The site on this target, a DUF3168 domain-containing protein from Microbacteriaceae, poses a mixed chemical problem. Its helices present alanines and leucines, with lysines and arginines close by, so a binder has to cover a nonpolar surface while accommodating positive charge. The binder is an antibody Fv. Nothing here is measured in a lab: the structures are predicted, and each effect is called from how a model rates the interface.

Target: MAEVIIAPDAEGRAVAYLKARFTALGDSAKVGTKFPATGSSRFVRVVRAGGVSELAYDHPRLVFICSGSSSVTAERLCSLTRALVLAWARLSDDVTRVQDAGDMAYVPDPDSGQDRYQFAVQVDMKMSAI

Starting Fv: VH: EVKLVESGGGLGQPGGSLRLSCATSGFTFKKSAMNWARQPPGKALEWLGFISDEDDDGTTEYSASVKGRFTISRDNSQGILYLQMNTLRAEDSATYYCARLGDDPYNYWGQGTSVTVSS VL: DVLMTQTPLSLPVSLGDQASISCRFSQSLLPLELFIYPEWYLQKSGQSPKLLIYKNSNRYSGVPDRFSGSGSGTDFTLKISRVEAEDLGVYYCFQRFAAPPTFGGGTKLEIK

Co-folded model of the target and the binder:
């Protein structure tokens, strides 16, 4: 029977990676694919904003949106998250390459005014067999 | 007063299993990531793995030396951390510590429990 | 894994001496070196480790100011300005930024 090959859950893998890194650091920041309803202070949202799949590899573009109780705390979380994400290929077998896709940008939530910073990367990942 | 008390150590057989427990008190266990480390007699400390707090659904990470053989779990209602040690090897002989590895004031270590795996 | 090499392995001193212990990372984590957070632990004979320094240079509560941490890049140092008997034991550096977290090999501070 032939193996089934699917695109990896790029958002899920990024969330798992960052949760493990923040846990290792003893950092209280939380990570997910949606901001919590309560508007909690230190949160990282991961969003897949495109990318292409090839036979053996997926090439997602991932955006990381980092919130805080102030612009300073949001910027600090974003800077740490970006450092961790740029090191992802060196620190994990999940990915083969991570490329910077732009510098950090301040993008406050238009509805609540919550301070947020974001950045994007281009990632190369192996396709999963099921 | 924060307390971490390991138990369940003792003599094991190669290829066998042991389960260590770490009873905790004096802090909000379910909101704390927890770690296991070990120290063979006369040798350096070795980090073994962690388990995240309840907000991250108890996600685990392991050192290469124990991955696939050891499992970390937690009981948040009782405040107990566990280390399930399977496929024991002689090199697993060590003092085992549970720990919270936070910044000040959240760095806590137990007193350790001794495991000896005889041939 | 990121290896951390501690030197010296053994450091004999007289009480009142200045002591210096080195920890070197096996690889640069550029551009991430600003986020390297080496920690320093002391383990006295028969005891569990105690955290002295976190995030390179912050002293844990109750740690005397004769302990200081410094360094950057791949090279980090713990200094004890005036060694007291209570400072004797094995010192470990520790990192938890790079996966997996790792301890250094230890430096035994002991009386000449």
């Amino acid at each position: 029977m032939a193996e089934v090959i699917i695109a990896p859950d790029a958002e899920g893998r990024a969330v798992a990676y960052l949760k493990a890194r923040f846990t290792a650091l003893g950092d209280s920041a939380k990570v997910g694919t949606k901001f919590p309803a309560t508007g909690s202070s230190r949160f990282v949202r991961v969003v897949r904003a495109g990318g292409v799949s090839e036979l053996a590899y997926d090439h997602p573009r991932l955006v990381f949106i980092c919130s805080g109780s102030s612009s300073v705390t949001a910027e600090r979380l974003c800077s740490l998250t970006r450092a961790l994400v740029l090191a992802w290929a060196r620190l994990s077998d999940d990915v083969t390459r991570v490329q910077d896709a732009g510098d950090m940008a301040y993008v406050p939530d238009p509805d609540s005014g919550q301070d947020r910073y974001q950045f994007a990367v281009q990632v190369d990942m192996k396709m999963s067999a099921i | 007063e924060v307390k971490l008390v390991e138990s369940g150590g003792g003599l094991g057989q190669p290829g066998g299993s042991l389960r260590l427990s770490c009873a905790t008190s004096g802090f909000t266990f379910k909101k704390s990531a927890m770690n296991w480390a070990r120290q063979p007699p006369g040798k350096a400390l070795e980090w073994l793995g962690f388990i995240s707090d309840e907000d991250d659904d108890g996600t685990t990470e392991y050192s290469a030396s124990v991955k696939g053989r050891f499992t970390i779990s937690r009981d948040n209602s009782q405040g107990i951390l566990y280390l399930q040690m399977n496929t024991l090897r002689a090199e697993d002989s060590a003092t085992y510590y549970c720990a919270r590895l936070g910044d000040d004031p959240y760095n806590y270590w137990g007193q350790g429990t001794s495991v000896t795996v005889s041939s | 894994d990121v290896l951390m090499t501690q030197t010296p392995l053994s450091l004999p001193v007289s009480l009142g001496d200045q002591a210096s212990i080195s920890c070197r990372f096996s690889q640069s984590l550029l551009p991430l070196e600003l986020f390297i957070y080496p920690e320093w632990y002391l383990q006295k004979s028969g005891q569990s480790p105690k955290l002295l320094i976190y995030k390179n240079s912050n002293r844990y509560s109750g740690v005397p100011d004769r302990f200081s941490g410094s360094g950057s890049g791949t090279d980090f140092t713990l200094k004890i300005s005036r060694v007291e008997a209570e400072d004797l034991g094995v010192y470990y550096c520790f990192q938890r930024f790079a996966a997996p977290p790792t301890f250094g090999g230890g430096t035994k501070l002991e009386i000449k």

Heavy and light chain residues carry the prefixes H: and L:, and target residues carry none. Numbering runs sequentially along each chain, not by an antibody scheme. Each candidate is built on the current lead, initially the starting Fv.

The first candidate makes the replacement H:S52->G in CDR-H2, where the serine rests against T23. It is expected to reduce affinity sharply and is dropped. No reliable pose emerges, so the cause is uncertain, but glycine removes the side chain and may loosen the loop.

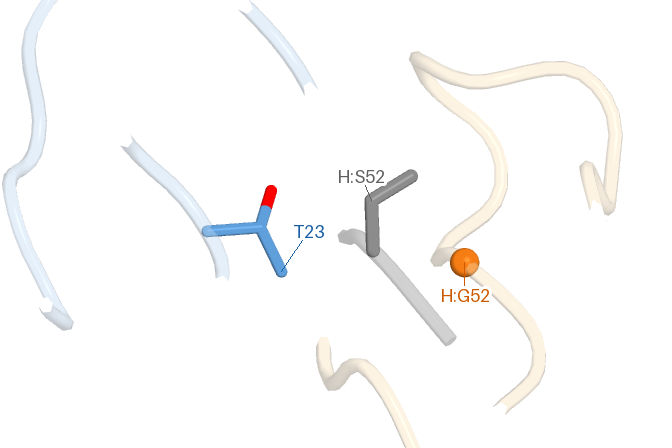
H:S52->G beside T23, with the old side chain in gray, the new residue in orange and the target in blue. Each close-up shows one of several predicted models, with close polar atoms joined by dashes; the description keeps to bonds found in a majority of the models.

H:F50->V alters the CDR-H2 ring that lies across A20, T23 and A24. A large loss of affinity is predicted, and phenylalanine stays. The model cannot place this candidate with confidence. Valine probably lacks the reach to cover these small helix residues.

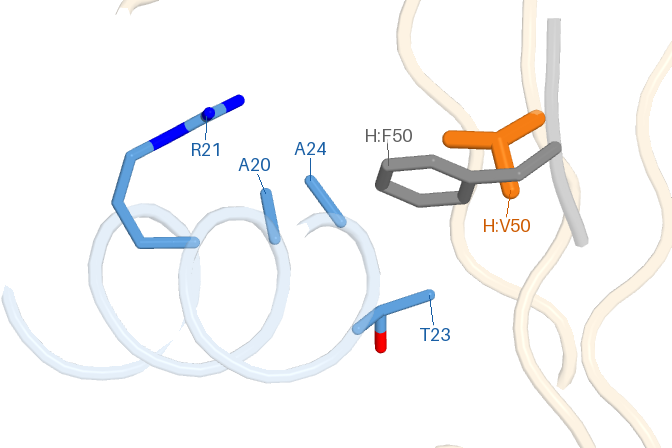
H:F50->V with A20, R21, T23 and A24.

The next candidate combines H:G102->T and H:D103->E in CDR-H3 with L:E33->D in CDR-L1. None of the old residues holds a steady contact. The set is expected to enhance affinity and becomes the current lead. H:T102 and H:E103 only graze G26, and L:D33 makes no lasting contact, so the contacts do not explain the gain.

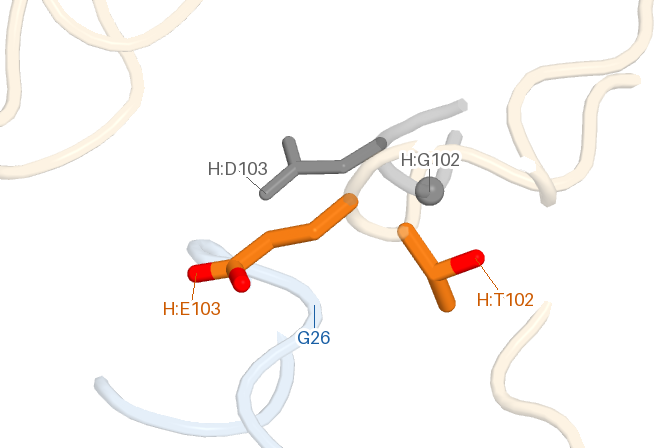
H:G102->T and H:D103->E near G26.

H:L101->F and L:L29->T change two marginal leucines, one in CDR-H3 brushing L25 and G26, the other in CDR-L1 brushing R90. Together they are expected to reduce affinity greatly, and neither is kept. There is no dependable pose to inspect. Either leucine may support the shape of its loop.

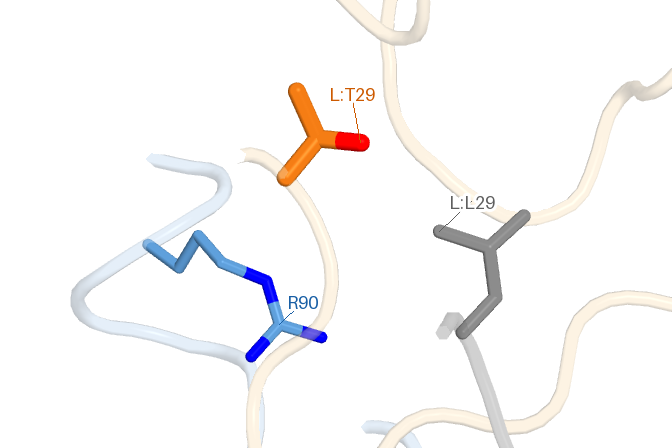
L:L29->T near R90, with the candidate laid onto the earlier design's pose.

L:L34->D comes paired with L:R96->E. The CDR-L1 leucine skims S79 and A83, while the CDR-L3 arginine lies against A24 and L25 and hydrogen bonds to their backbone. Predicted affinity falls steeply, and the pair is discarded. No convincing complex forms in the model. Glutamate cannot donate hydrogen bonds to backbone carbonyls, a plausible cause, though the aspartate may contribute.

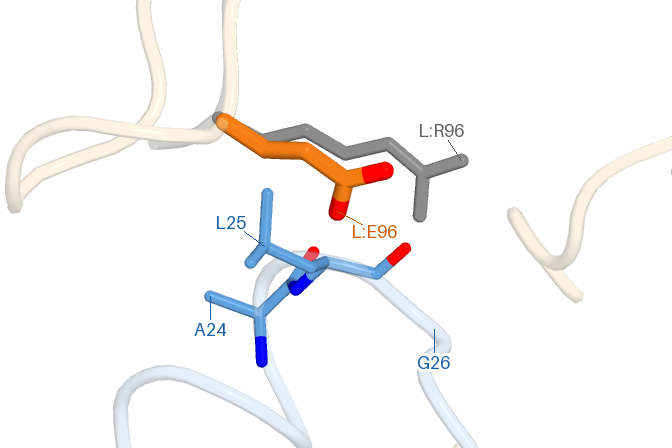
L:R96->E with A24, L25 and G26, overlaid on the earlier design's pose.

In CDR-L1, L:Q27->W and L:F35->Y replace residues with no steady contact in the current lead, although L:F35 meets S79 and A83 in the starting Fv. This candidate is expected to enhance affinity, and both replacements carry forward. L:W27 now lies against R90, and L:Y35 against S79. An indole suits an arginine neighbour and tyrosine suits a polar edge, so either could be responsible.

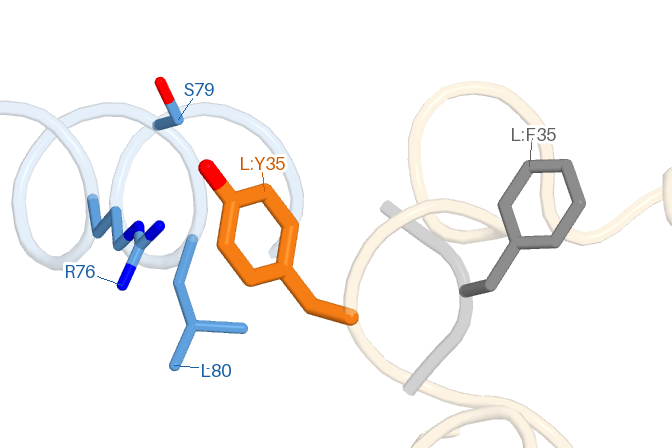
L:F35->Y with R76, S79 and L80.

L:R96->S changes only the arginine that contacts A24 and L25 and bonds to their backbone. The expected result is a severe reduction in affinity, so arginine remains. The pose is again unresolved. With both serine and glutamate disfavored, the position seems to need a long hydrogen bond donor.

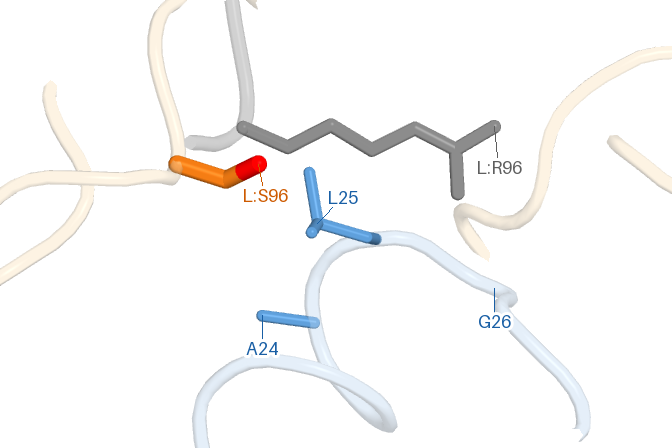
L:R96->S with A24, L25 and G26.

H:D56->F puts a ring in place of the CDR-H2 aspartate that touches K19 and forms a salt bridge with K30. It is expected to reduce affinity substantially and is set aside. The model settles on no trustworthy arrangement. A bulky neutral group is probably a poor substitute for a carboxylate between lysines.

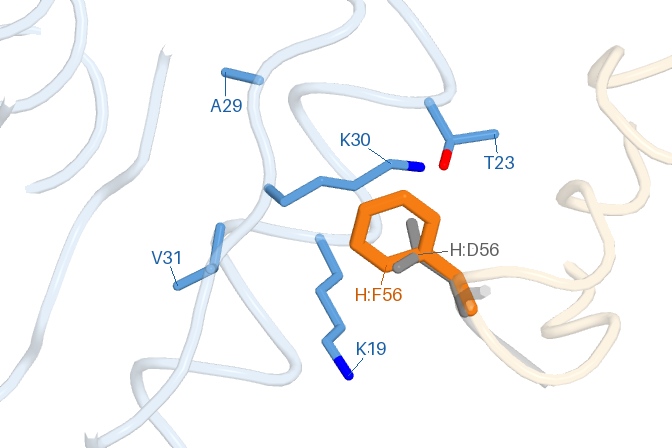
H:D56->F with K19, T23 and K30, laid onto the earlier design's pose.

L:P38->V replaces a CDR-L1 proline with no stable target contact, and L:A99->S a CDR-L3 alanine just within reach of R21 and L91. The pair is expected to reduce affinity, leaving the current lead in place. Contacts at both positions are unchanged, and L:L29 even gains one with R90, so they offer no explanation.

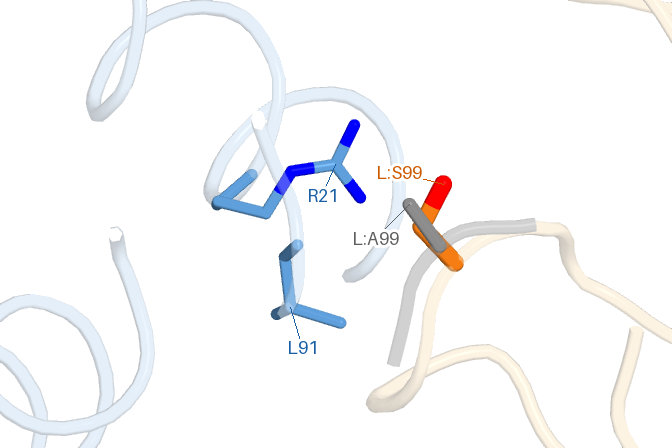
L:A99->S with R21 and L91.

H:S52->R returns to the serine beside T23 with a long, charged side chain. Modelled affinity drops a long way, and serine is retained. The arginine touches T23 and hydrogen bonds to it, and L:F97 gains a backbone hydrogen bond to R21. However, H:F50 loses A20, and the framework residue H:E61 loses its salt bridge with R21. Taken with the glycine result, this suggests that a small side chain steadies the loop without displacing its neighbours.

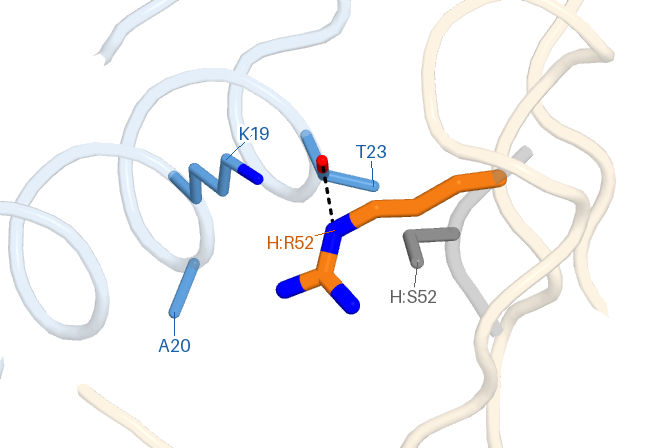
H:S52->R with K19, A20 and T23.

L:P31->Y exchanges the CDR-L1 proline that sits on A83. This is expected to reduce affinity markedly and is not adopted. Tyrosine meets L86 instead. The compact proline ring may both fit over the alanine and hold the loop in shape.

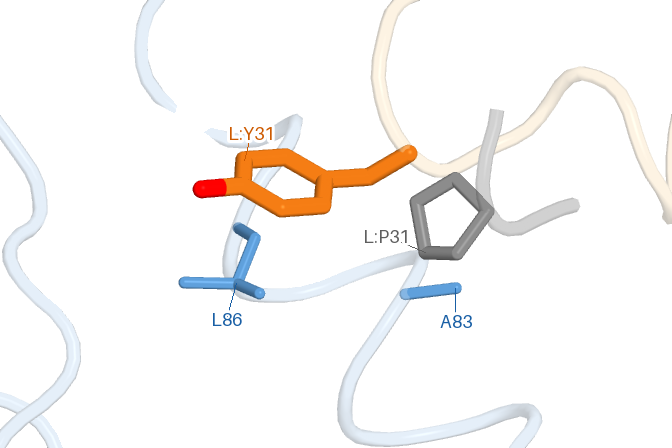
L:P31->Y with A83 and L86.

In CDR-L3, L:F97->I swaps the ring touching L84 for a branched aliphatic group. Enhanced affinity is expected, and this candidate takes over as the current lead. Isoleucine keeps L84 and adds L25, while H:S52 loses its contact with T23. The branched shape likely nests better between the leucines, linking the two helical stretches of the site.

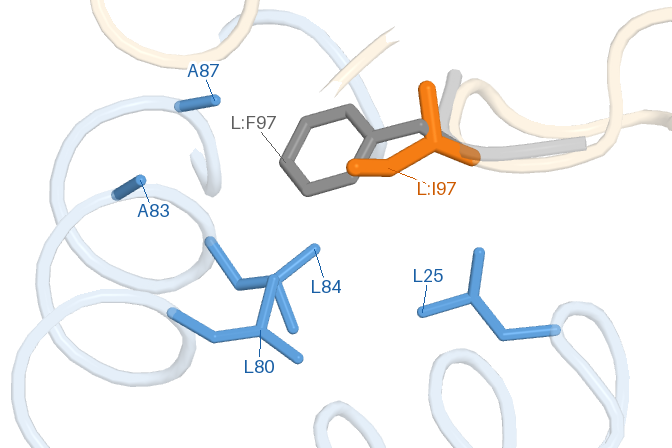
L:F97->I with L25, L80, A83, L84 and A87.

H:N107->D adds a charge at a CDR-H3 position with no consistent target contact. The replacement is expected to reduce affinity and is left out. Aspartate does not engage the target either, and L:I97 gains a backbone hydrogen bond to R21. These contacts leave the loss unexplained.

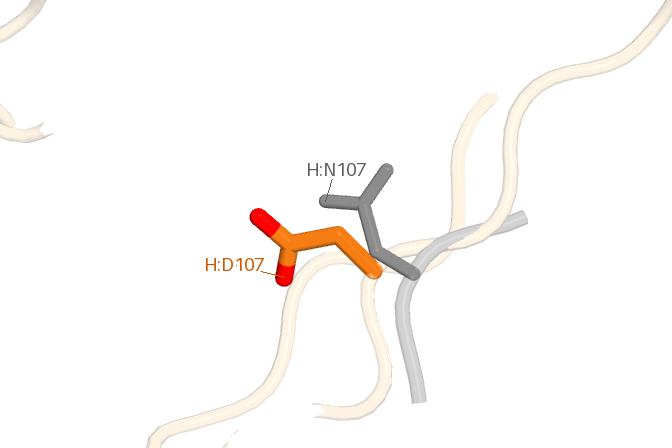
H:N107->D, with no target residue close enough to draw.

Another candidate joins H:L101->Y, L:W27->D and L:L32->V. In the current lead H:L101 grazes G26, L:W27 no longer holds its contact with R90, and L:L32 in CDR-L1 covers A83, L84 and A87. Affinity is predicted to be much lower, and all three are rejected. None of the new residues keeps a steady contact, and L:Y35 loses S79 and A83, although H:S52 regains T23 and L:L30 reaches A83. Shortening L:L32 may unseat the loop from the helix, but its effect is not isolated.

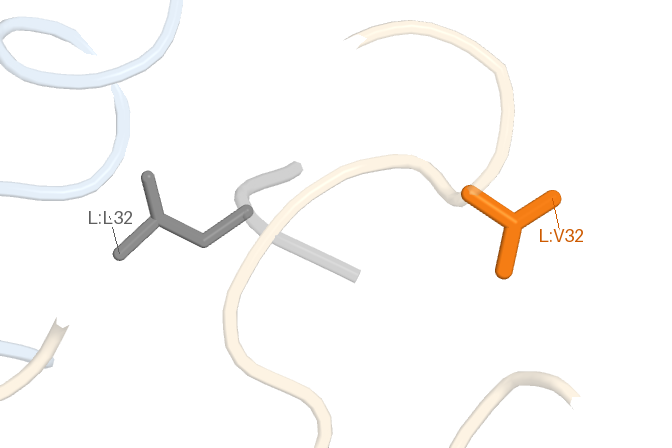
L:L32->V, with the old binder laid onto the new pose and no target residue near enough to draw.

H:D53->P and H:D56->E alter two CDR-H2 acids. H:D53 forms a salt bridge with K30, while H:D56 at this stage touches only K19. The combination is expected to reduce affinity strongly, so both aspartates stay. H:E56 keeps K19 and bridges to K30, but the proline makes no stable contact and H:D55 comes away from K30. The new bridge apparently cannot offset the lost one, or proline distorts the loop.

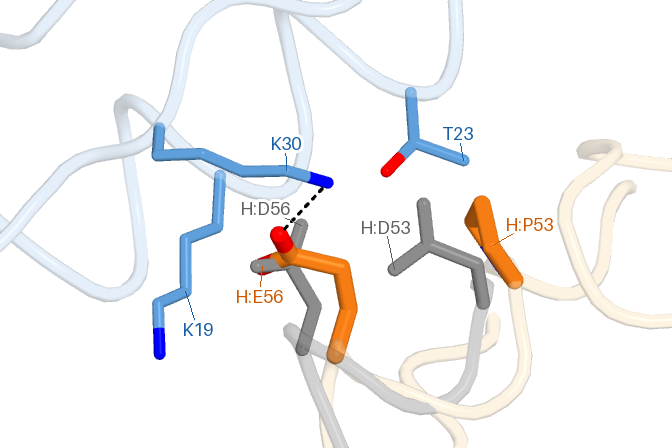
H:D53->P and H:D56->E with K19, T23 and K30.

L:Y35->Q replaces the CDR-L1 tyrosine, which by now spans S79, L80 and A83. Reduced affinity is expected, and the current lead stands. Glutamine finds no steady partner, and L:L32 loses A83 and L84. The ring probably covers the helix and braces the nearby leucine in a way that a flexible amide cannot.

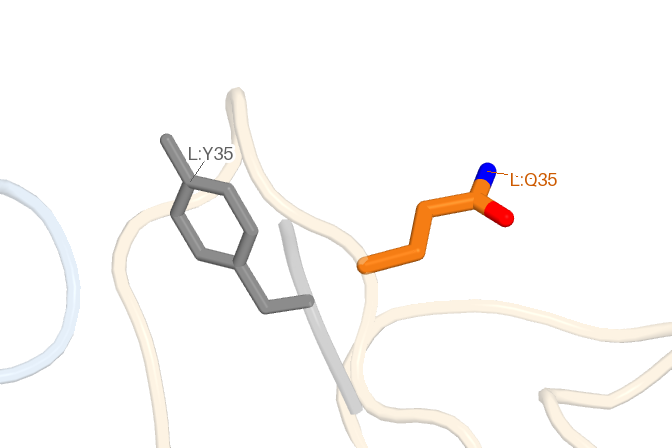
L:Y35->Q, with the old binder laid onto the new pose and no target residue within drawing range.

The best design overall carries H:G102->T, H:D103->E, L:Q27->W, L:E33->D, L:F35->Y and L:F97->I. It is expected to enhance affinity greatly over the starting Fv, and its interface is predicted with moderate confidence.

Final Fv: VH: EVKLVESGGGLGQPGGSLRLSCATSGFTFKKSAMNWARQPPGKALEWLGFISDEDDDGTTEYSASVKGRFTISRDNSQGILYLQMNTLRAEDSATYYCARLTEDPYNYWGQGTSVTVSS VL: DVLMTQTPLSLPVSLGDQASISCRFSWSLLPLDLYIYPEWYLQKSGQSPKLLIYKNSNRYSGVPDRFSGSGSGTDFTLKISRVEAEDLGVYYCFQRIAAPPTFGGGTKLEIK

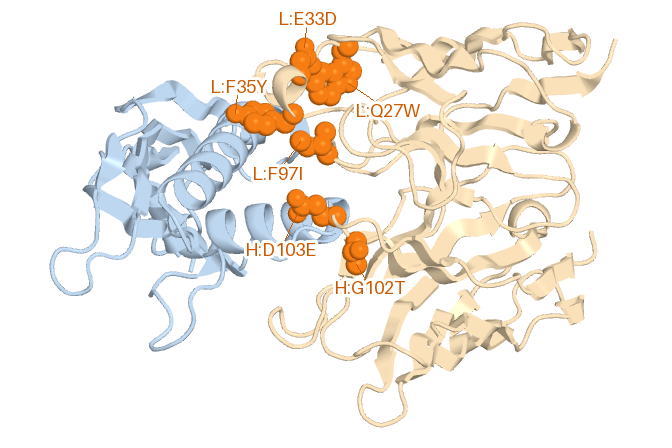
The final complex, with the target in pale blue, the binder in pale orange and the side chains that differ from the start as orange spheres.

The predictions favor a binder that covers the helix from S79 to A87 with closely fitted, largely nonpolar side chains: proline at L:31, leucine at L:32, an aromatic ring such as tyrosine at L:35, and isoleucine at L:97, which also reaches L25. That isoleucine is the only gain traced to a single replacement. Along A20 to L25, they favor a broad ring at H:50, a small serine at H:52, and arginine at L:96 to bond with the target backbone.

The basic residues are best met by acids, with H:D53, H:D55 and H:D56 around K30 and K19, and H:E61 opposite R21, while R90 takes a backbone hydrogen bond from L:L30. The predictions disfavor trimming the main contact side chains, removing the CDR-H2 acids, and adding bulk at H:52 or L:31. They also counsel caution with an acid at H:107 and with aromatics at H:101, though the latter appear only alongside other replacements.